Q: The target is a bacterial nucleotidyltransferase domain-containing protein.

Target sequence: MNPKKIDLSQIINAILREVDAEKVILFGSRARGDNKPTSDLDLLVIEKGKFSKERSRWNETKKIRMALKDYKISKDILVFTEEEVNYWKDSINHIIPTCLEEGKVLYERS

Starting minibinder: MTKEEYAKLFEKDMKRKNPNIVSGEFDPDTNRYTLIYKDGSRKSFLFRIIRGYIAPLEEEEDQ

This is the structural model for those sequences.
């Protein structure tokens, strides 16, 4: 069978093992449907609660990148809190409203 | 578009969203963007452009 193909369900499960995500949104060409097999994997991971020394944005992002390291494509992994998403959602030229408008929700808690 | 050009767009948008914002300053040496508010307070971001979109990260008080 094909080596390490992109399987979104397996990707979501891998992310959820590492972080306590509220929502995971696919964005970019793969969400629009104009992607190629080599296209970047673009994910927005939304978490509840503020970051801290015990749970930093950098460590959360690192855990996700390590969990997905065997996929041989470039990745844009964005980790934001719900508060940050609400802050940016009505911005112009910002990535967050773009993700919310064109993205596909791959996972949402509850 | 250059980061400086994106920074100008960001300032315009932030001032549109929040009338308490007086100005923004972009430091290309550090990629720091700072918003200055009417009350003299400041909020800083690491200024990132991802896929042609503005994606700043708010600086945390401790790392």
């Amino acid at each position: 069978m094909n080596p390490k193909k992109i399987d979104l369900s397996q990707i979501i499960n891998a992310i959820l093992r590492e972080v306590d995500a509220e929502k995971v949104i696919l964005f970019g060409s793969r969400a629009r449907g104009d992607n190629k097999p080599t296209s970047d994997l673009d994910l927005l991971v939304i978490e509840k609660g503020k970051f801290s020394k015990e749970r930093s944005r950098w460590n959360e992002t690192k855990k996700i990148r390590m969990a997905l390291k065997d996929y041989k494509i470039s990745k844009d992994i964005l980790v934001f809190t719900e508060e940050e998403v609400n802050y940016w959602k009505d911005s112009i030229n910002h990535i967050i409203p773009t993700c919310l408008e064109e993205g596909k929700v791959l996972y949402e808690r509850s | 578009m250059t980061k400086e050009e994106y920074a100008k767009l960001f300032e315009k948008d932030m001032k549109r969203k929040n009338p308490n914002i007086v100005s923004g300053e972009f430091d290309p040496d550090t990629n720091r963007y700072t918003l200055i508010y009417k009350d003299g307070s400041r909020k800083s971001f690491l200024f990132r452009i991802i896929r042609g979109y503005i994606a700043p990260l708010e600086e945390e008080e401790d790392q």

A: Every structure and binding change here is a computer prediction, not an experimental observation.

Q: For the first step, consider E58P in the binder. Is it worth making?

A: Probably, yes: a large gain in binding is predicted. The binder's loop residue Glu58 sits near the target's Glu84, while Pro58 only grazes Glu84 and Arg57. Removing the repulsion between like charges is the likely benefit, and proline may also stiffen the loop. The swap is kept.

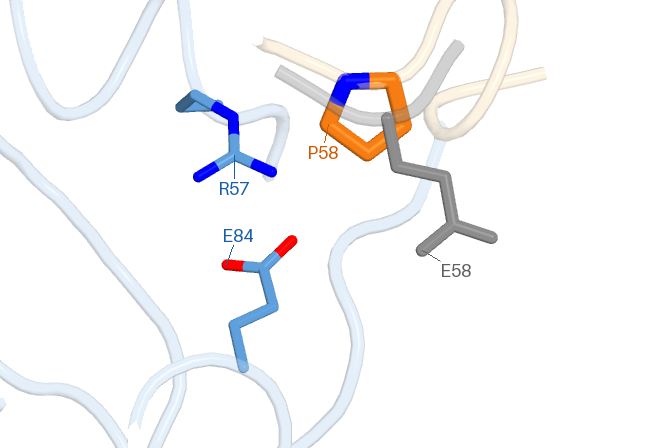
E58P near the target's Arg57 and Glu84, with the old side chain gray, the new one orange and target residues blue. In every panel, a dashed line is a polar contact in that particular model; the discussion ignores those that don't recur across predictions.

Q: Is I54Y better, worse or the same as the best design so far?

A: Better, by prediction. Either residue at this binder loop position forms backbone hydrogen bonds with the target's Asn93 and Ile95 and rests against Asn93 and His94, so the local contacts don't explain the gain. Elsewhere, some contacts go and others appear, including a salt bridge from the binder's Arg16 to the target's Asp90. Tyr54 carries forward.

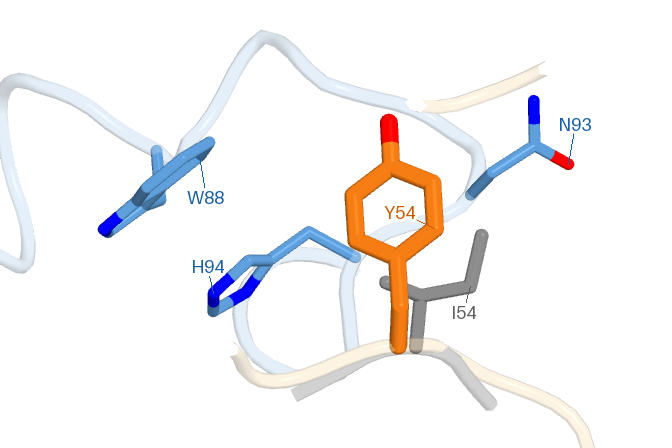
I54Y with the target's Trp88, Asn93 and His94.

Q: What impact does M14V/A55L/L57F have on binding strength?

A: Predicted strength drops sharply. In the binder's first helix, Met14 lies against the target's Tyr87 and Trp88, whereas the shorter valine hardly reaches Tyr87. In the loop, Leu55 adds contact with the target's His94, and Phe57 with Trp58 and Phe80. Losing methionine's reach may outweigh those additions, but no swap is tested alone. All are dropped.

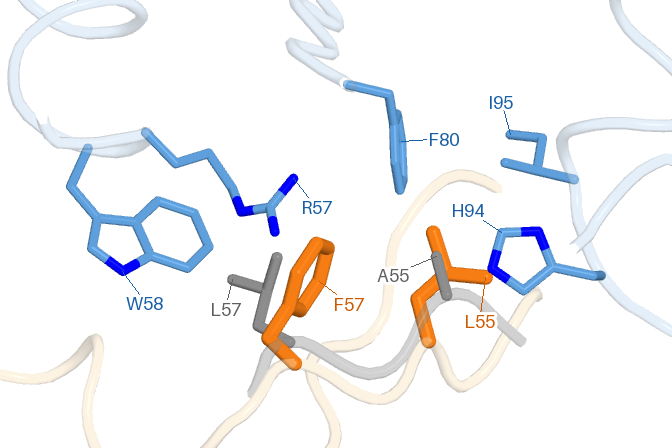
L57F and A55L with the target's Arg57, Trp58, Phe80, His94 and Ile95.

Q: What does Y54F do to binding?

A: It is predicted to impair binding severely. The binder's Tyr54 lies along the target's Asn93 and His94, and phenylalanine lacks only its hydroxyl. The variant has no reliable modelled placement, however, so its contacts offer no explanation. Tyrosine stays.

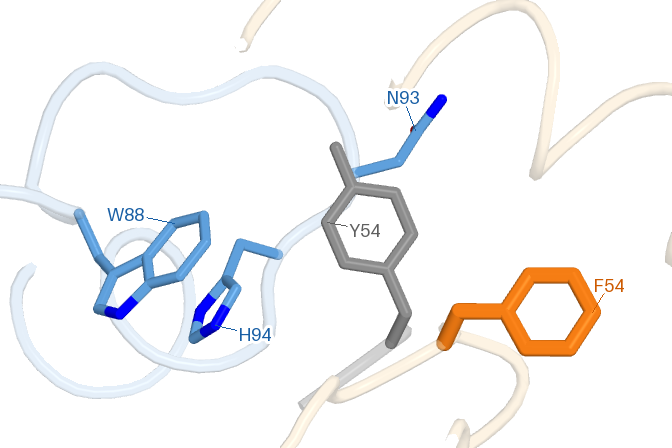
Y54F with the target's Trp88, Asn93 and His94.

Q: Pick a word for binding with D13S: stronger or weaker?

A: Weaker, and by a wide predicted margin. Asp13, in the binder's first helix, touches and hydrogen-bonds to the target's Ser91. Serine is shorter and uncharged, so it may fail to hold that bond, but the modelled complex is too uncertain to tell. Asp13 remains.

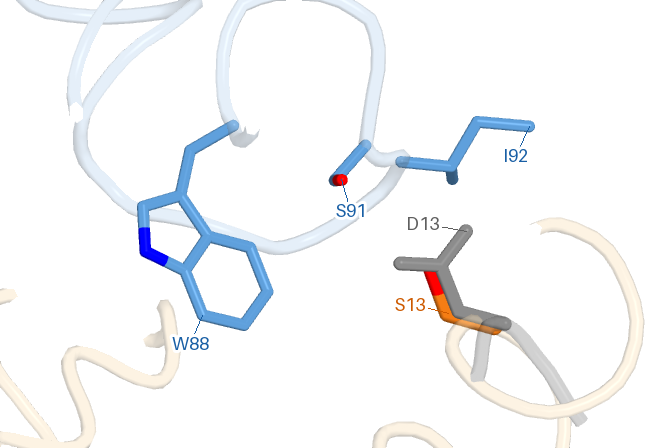
D13S with the target's Trp88, Ser91 and Ile92.

Q: Would K17W be worth it?

A: Probably not; binding is predicted to fall steeply. From the same binder helix, Lys17 lays its chain against the target's Tyr87 and Trp88. It also forms a salt bridge with Asp90 and hydrogen bonds to Ser91 and the Tyr87 backbone. Tryptophan keeps only the packing on Tyr87, suggesting that this site needs a flexible chain with a positive tip. Lysine stays.

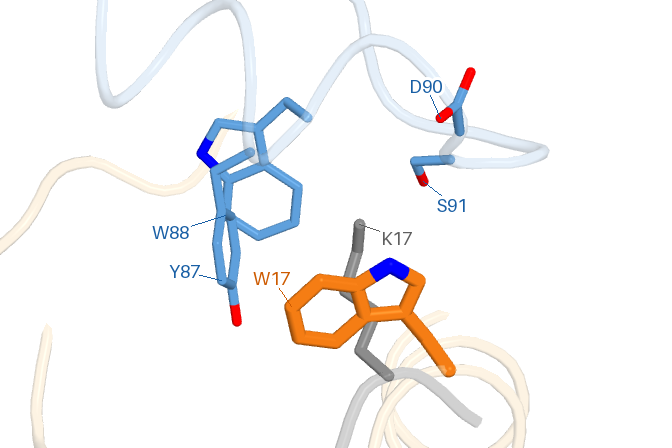
K17W with the target's Tyr87, Trp88, Asp90 and Ser91.

Q: How does I21V/R51N/Y53K compare with the best design so far?

A: It is predicted to bind better. Binder position 21 has no lasting target contact with either residue. Arg51's salt bridges to the target's Asp40, Asp42 and Asp76 give way to a hydrogen bond from Asn51 to Asp42. Lys53 loses tyrosine's contact with the target's Thr98 but hydrogen-bonds to the Ile92 backbone. The binder's Ile50 also settles against the target's Asp76. This step cannot divide the credit among these loop swaps, and all are kept.

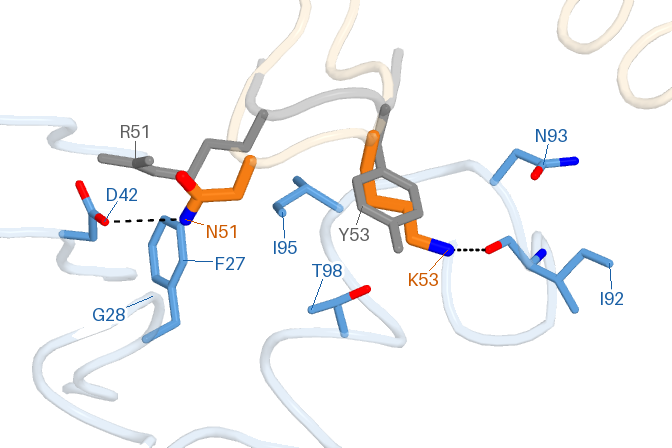
Y53K and R51N with the target's Phe27, Gly28, Asp42, Ile92, Asn93, Ile95 and Thr98.

Q: How does L9F affect binding strength?

A: A large decrease is predicted. Leu9, in the binder's first helix, rests on the target's Asn93, while phenylalanine only brushes it. The rigid ring may fit poorly here, though that small contact change hardly accounts for so big a loss. Leucine is retained.

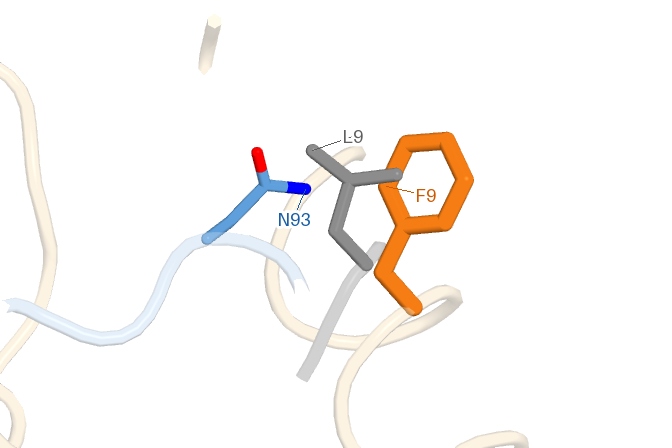
L9F beside the target's Asn93.

Q: What does the reversal K53Y do?

A: It leaves predicted binding about unchanged. Both binder residues lie against the target's Asn93, His94 and Ile95, and tyrosine trades the hydrogen bond to Ile92's backbone for one to Thr98. The earlier gain therefore probably comes from R51N, I21V or both. Lys53 stays.

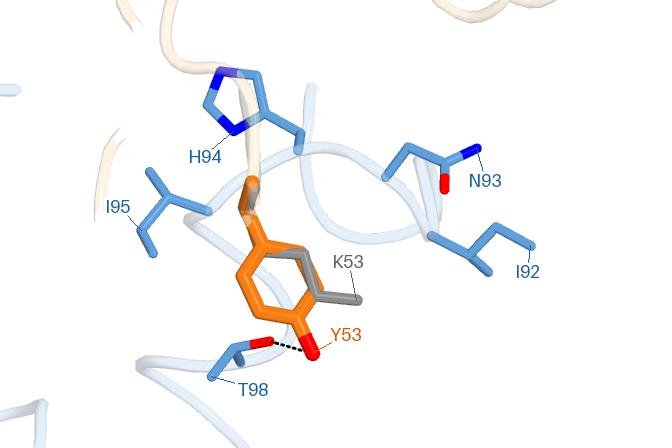
K53Y with the target's Ile92, Asn93, His94, Ile95 and Thr98.

Q: Is N51Y/Y54S/D62I stronger or weaker?

A: Much weaker, in the prediction. The binder's Tyr51 gives up the bond to the target's Asp42, instead touching Gly28, Ile95 and Thr98 and hydrogen-bonding to Arg32. Ser54 keeps the backbone bonds but loses the ring's packing on the target's Asn93 and His94. Ile62 loses aspartate's faint contact with the target. The missing ring is a plausible cause, though not an isolated one, and the set is discarded.

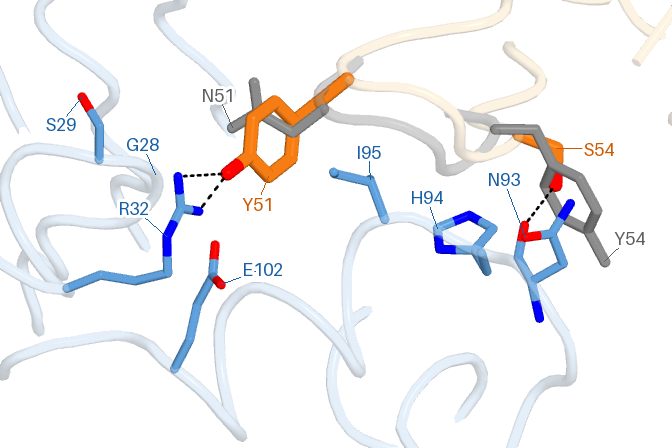
N51Y and Y54S with the target's Gly28, Ser29, Arg32, Asn93, His94, Ile95 and Glu102.

Q: Is Y54L worth making?

A: Probably not, as binding is expected to fall. Leucine preserves the backbone bonds and the packing on the target's Asn93 and His94, though the binder's neighboring Lys53 loses its bond to Ile92. Like the original isoleucine, it suggests that hydrophobic bulk alone cannot match tyrosine, which stays.

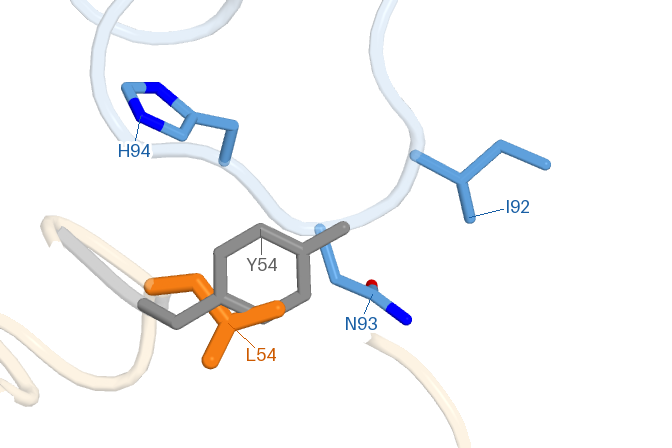
Y54L with the target's Ile92, Asn93 and His94.

Q: Is R16K/N51E/D62E better, worse or the same as the best design so far?

A: Worse, by prediction. The binder's Lys16 fails to keep arginine's salt bridge to the target's Asp90, and Lys17 loses its own bridge too. Glu51 pairs with the target's Arg32 but brings negative charge close to Asp42, while Glu62 remains peripheral. Either the lost bridges or the repulsion could be responsible. None is kept.

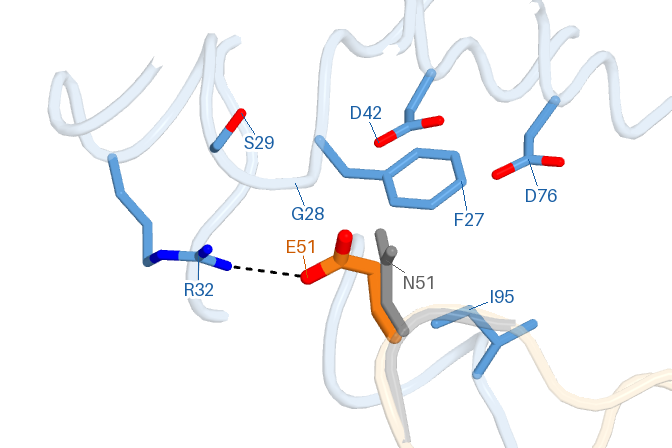
N51E with the target's Phe27, Gly28, Ser29, Arg32, Asp42, Asp76 and Ile95.

Q: What is the impact of D13S on the present design?

A: Predicted binding strength decreases. This time the contacts can be read: the binder's Ser13 scarcely reaches the target's Ser91, and the hydrogen bond is gone. The binder's Leu9 and Arg16 also lose their hold on Asn93 and Asp90, so Asp13 may help seat the whole helix. It stays.

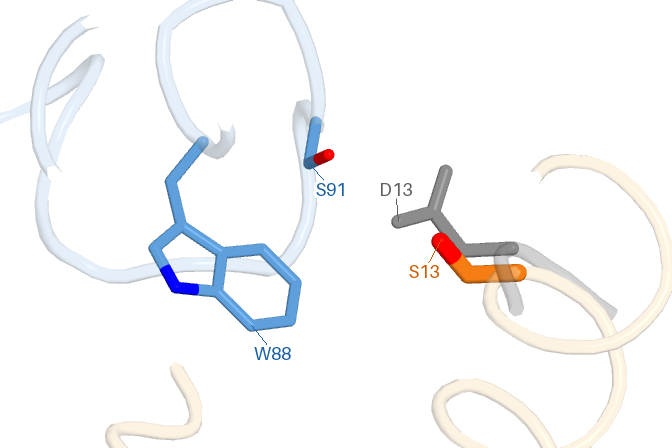
D13S with the target's Trp88 and Ser91.

Q: What does D62N do to binding?

A: Essentially nothing, according to the prediction. Near the binder's end, Asp62 only skims the target's Phe51 and Ser52, and asparagine makes no stable contact. The binder's Glu61 loses its salt bridge to the target's Arg57 at no evident cost, suggesting that this tail contributes little. Asp62 is retained.

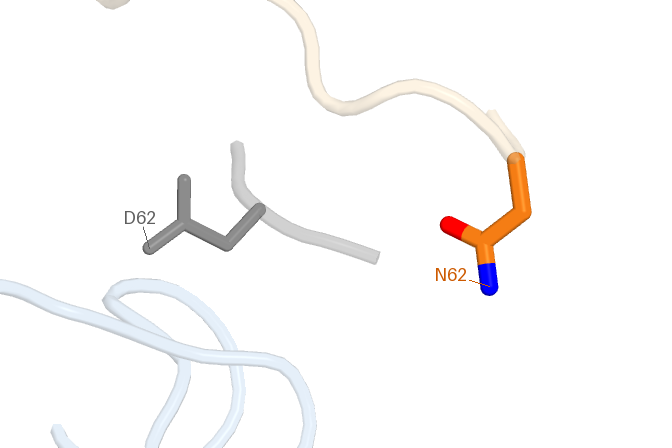
D62N with the old binder laid onto the new pose and no target residue near enough to draw.

Q: With Y54F on the present design, is binding stronger or weaker?

A: Far weaker, as modelled. Phe54 keeps the backbone bonds and the packing on the target's Asn93 and His94. Meanwhile, the binder's Asp13 shifts from Ser91 to Asn93, and Arg16 lets go of Asp90. The hydroxyl evidently matters, perhaps by keeping helix and loop aligned, although no bond from it to the target is apparent. Tyr54 remains.

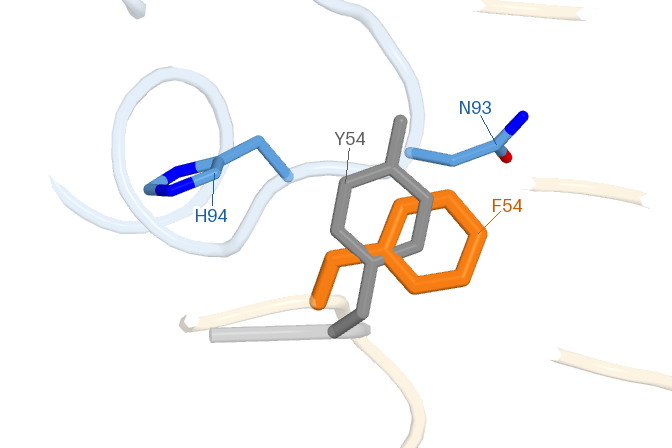
Y54F with the target's Asn93 and His94.

Q: What about A55V? Is it worth it?

A: Not for binding; no real change is expected. The binder's Ala55 touches the target's Ile95, and valine also reaches Leu78 and Phe80. This hydrophobic patch seems to accept a slightly larger side chain without rewarding it, so alanine stays.

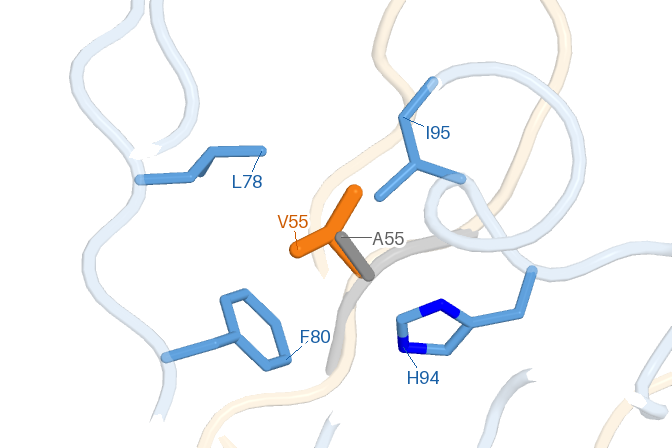
A55V with the target's Leu78, Phe80, His94 and Ile95.

Q: Where does K17V/R48Q/N51H stand against the best design so far?

A: It is predicted to be worse. The binder's Val17 loses all of lysine's contacts with the target's Tyr87, Trp88, Asp90 and Ser91. Position 48 only grazes the target's Leu78 either way. His51 keeps a hydrogen bond to the target's Asp42, adds one to Asp76 and touches Phe27. Losing Lys17 is the likeliest cause, in line with K17W, but it isn't isolated here. The swaps are dropped.

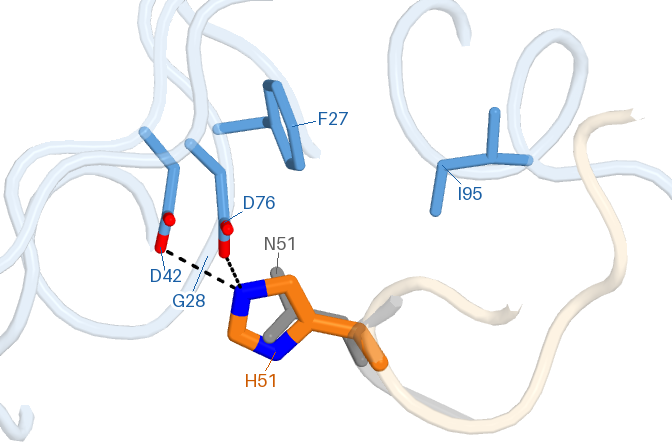
N51H with the target's Phe27, Gly28, Asp42, Asp76 and Ile95.

Q: How does R16L/K53H/E61Q affect binding strength?

A: The computed strength goes down. The binder's Leu16 rests on the target's Ile92 in place of the salt bridge to Asp90, and Lys17 loses its bonds to Asp90 and Ser91. His53 bonds to the target's Thr98, much as tyrosine does, while Gln61 gives up the bridge to Arg57. Since similar changes around positions 53 and 61 appear harmless, the losses at Asp90 are the main suspect. The set is not kept.

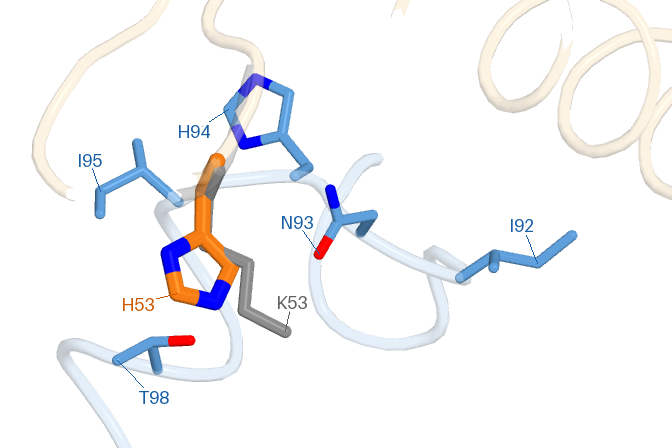
K53H with the target's Ile92, Asn93, His94, Ile95 and Thr98.

Q: What does I50Y do to binding?

A: It is predicted to impair it. The binder's loop residue Ile50 fits against the target's Phe27, Asp76 and Leu78. Tyrosine leaves Phe27 for Ile95, and the binder's Ala55 loses its own contact with Ile95. The larger ring may be crowding its neighbor, so isoleucine stays.

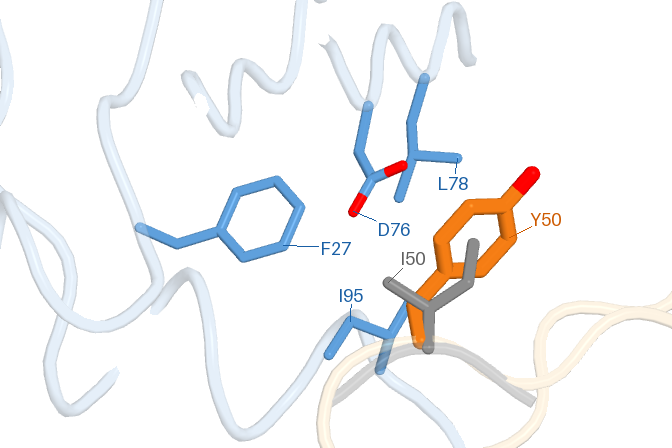
I50Y with the target's Phe27, Asp76, Leu78 and Ile95.

Q: Which design is best overall?

A: The one carrying I21V/R51N/Y53K/I54Y/E58P. It is predicted to bind far better than the start, and its interface is modelled with confidence.

Final sequence: MTKEEYAKLFEKDMKRKNPNVVSGEFDPDTNRYTLIYKDGSRKSFLFRIINGKYAPLPEEEDQ

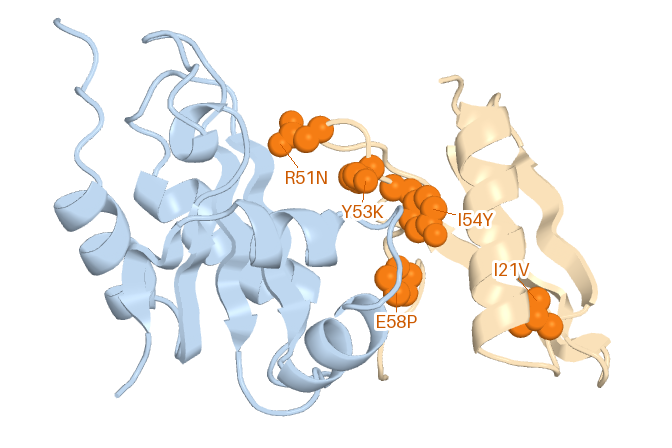
The final complex, with the target pale blue, the binder pale orange and side chains that differ from the start as orange spheres.

Q: What does this target want from a binder?

A: The predictions favor gripping the target's stretch from Tyr87 to Ile95 with both a helix and a loop. On the binder's helix, they favor Leu9 against Asn93, Asp13 bonding to Ser91, and long, positive side chains at 16 and 17 for Asp90. Phe10 and Met14 cover the target's Trp88, though neither is tested alone.

In the binder's loop, they favor tyrosine at 54, hydroxyl included, with its backbone bonded to the target's Asn93 and Ile95. Isoleucine suits position 50, neutral asparagine serves at 51 beside the target's Asp42, and proline suits 58. There is latitude for lysine or tyrosine at 53, alanine or valine at 55, and aspartate or asparagine at 62.

They disfavor negative charge near the target's Glu84, bulky rings at binder positions 9, 17 and 50, shortening Asp13, and replacing Tyr54 even with a close relative. Extra contacts alone do not reliably improve predicted binding, especially when the polar links to the target's Asp90 and Ser91 are lost.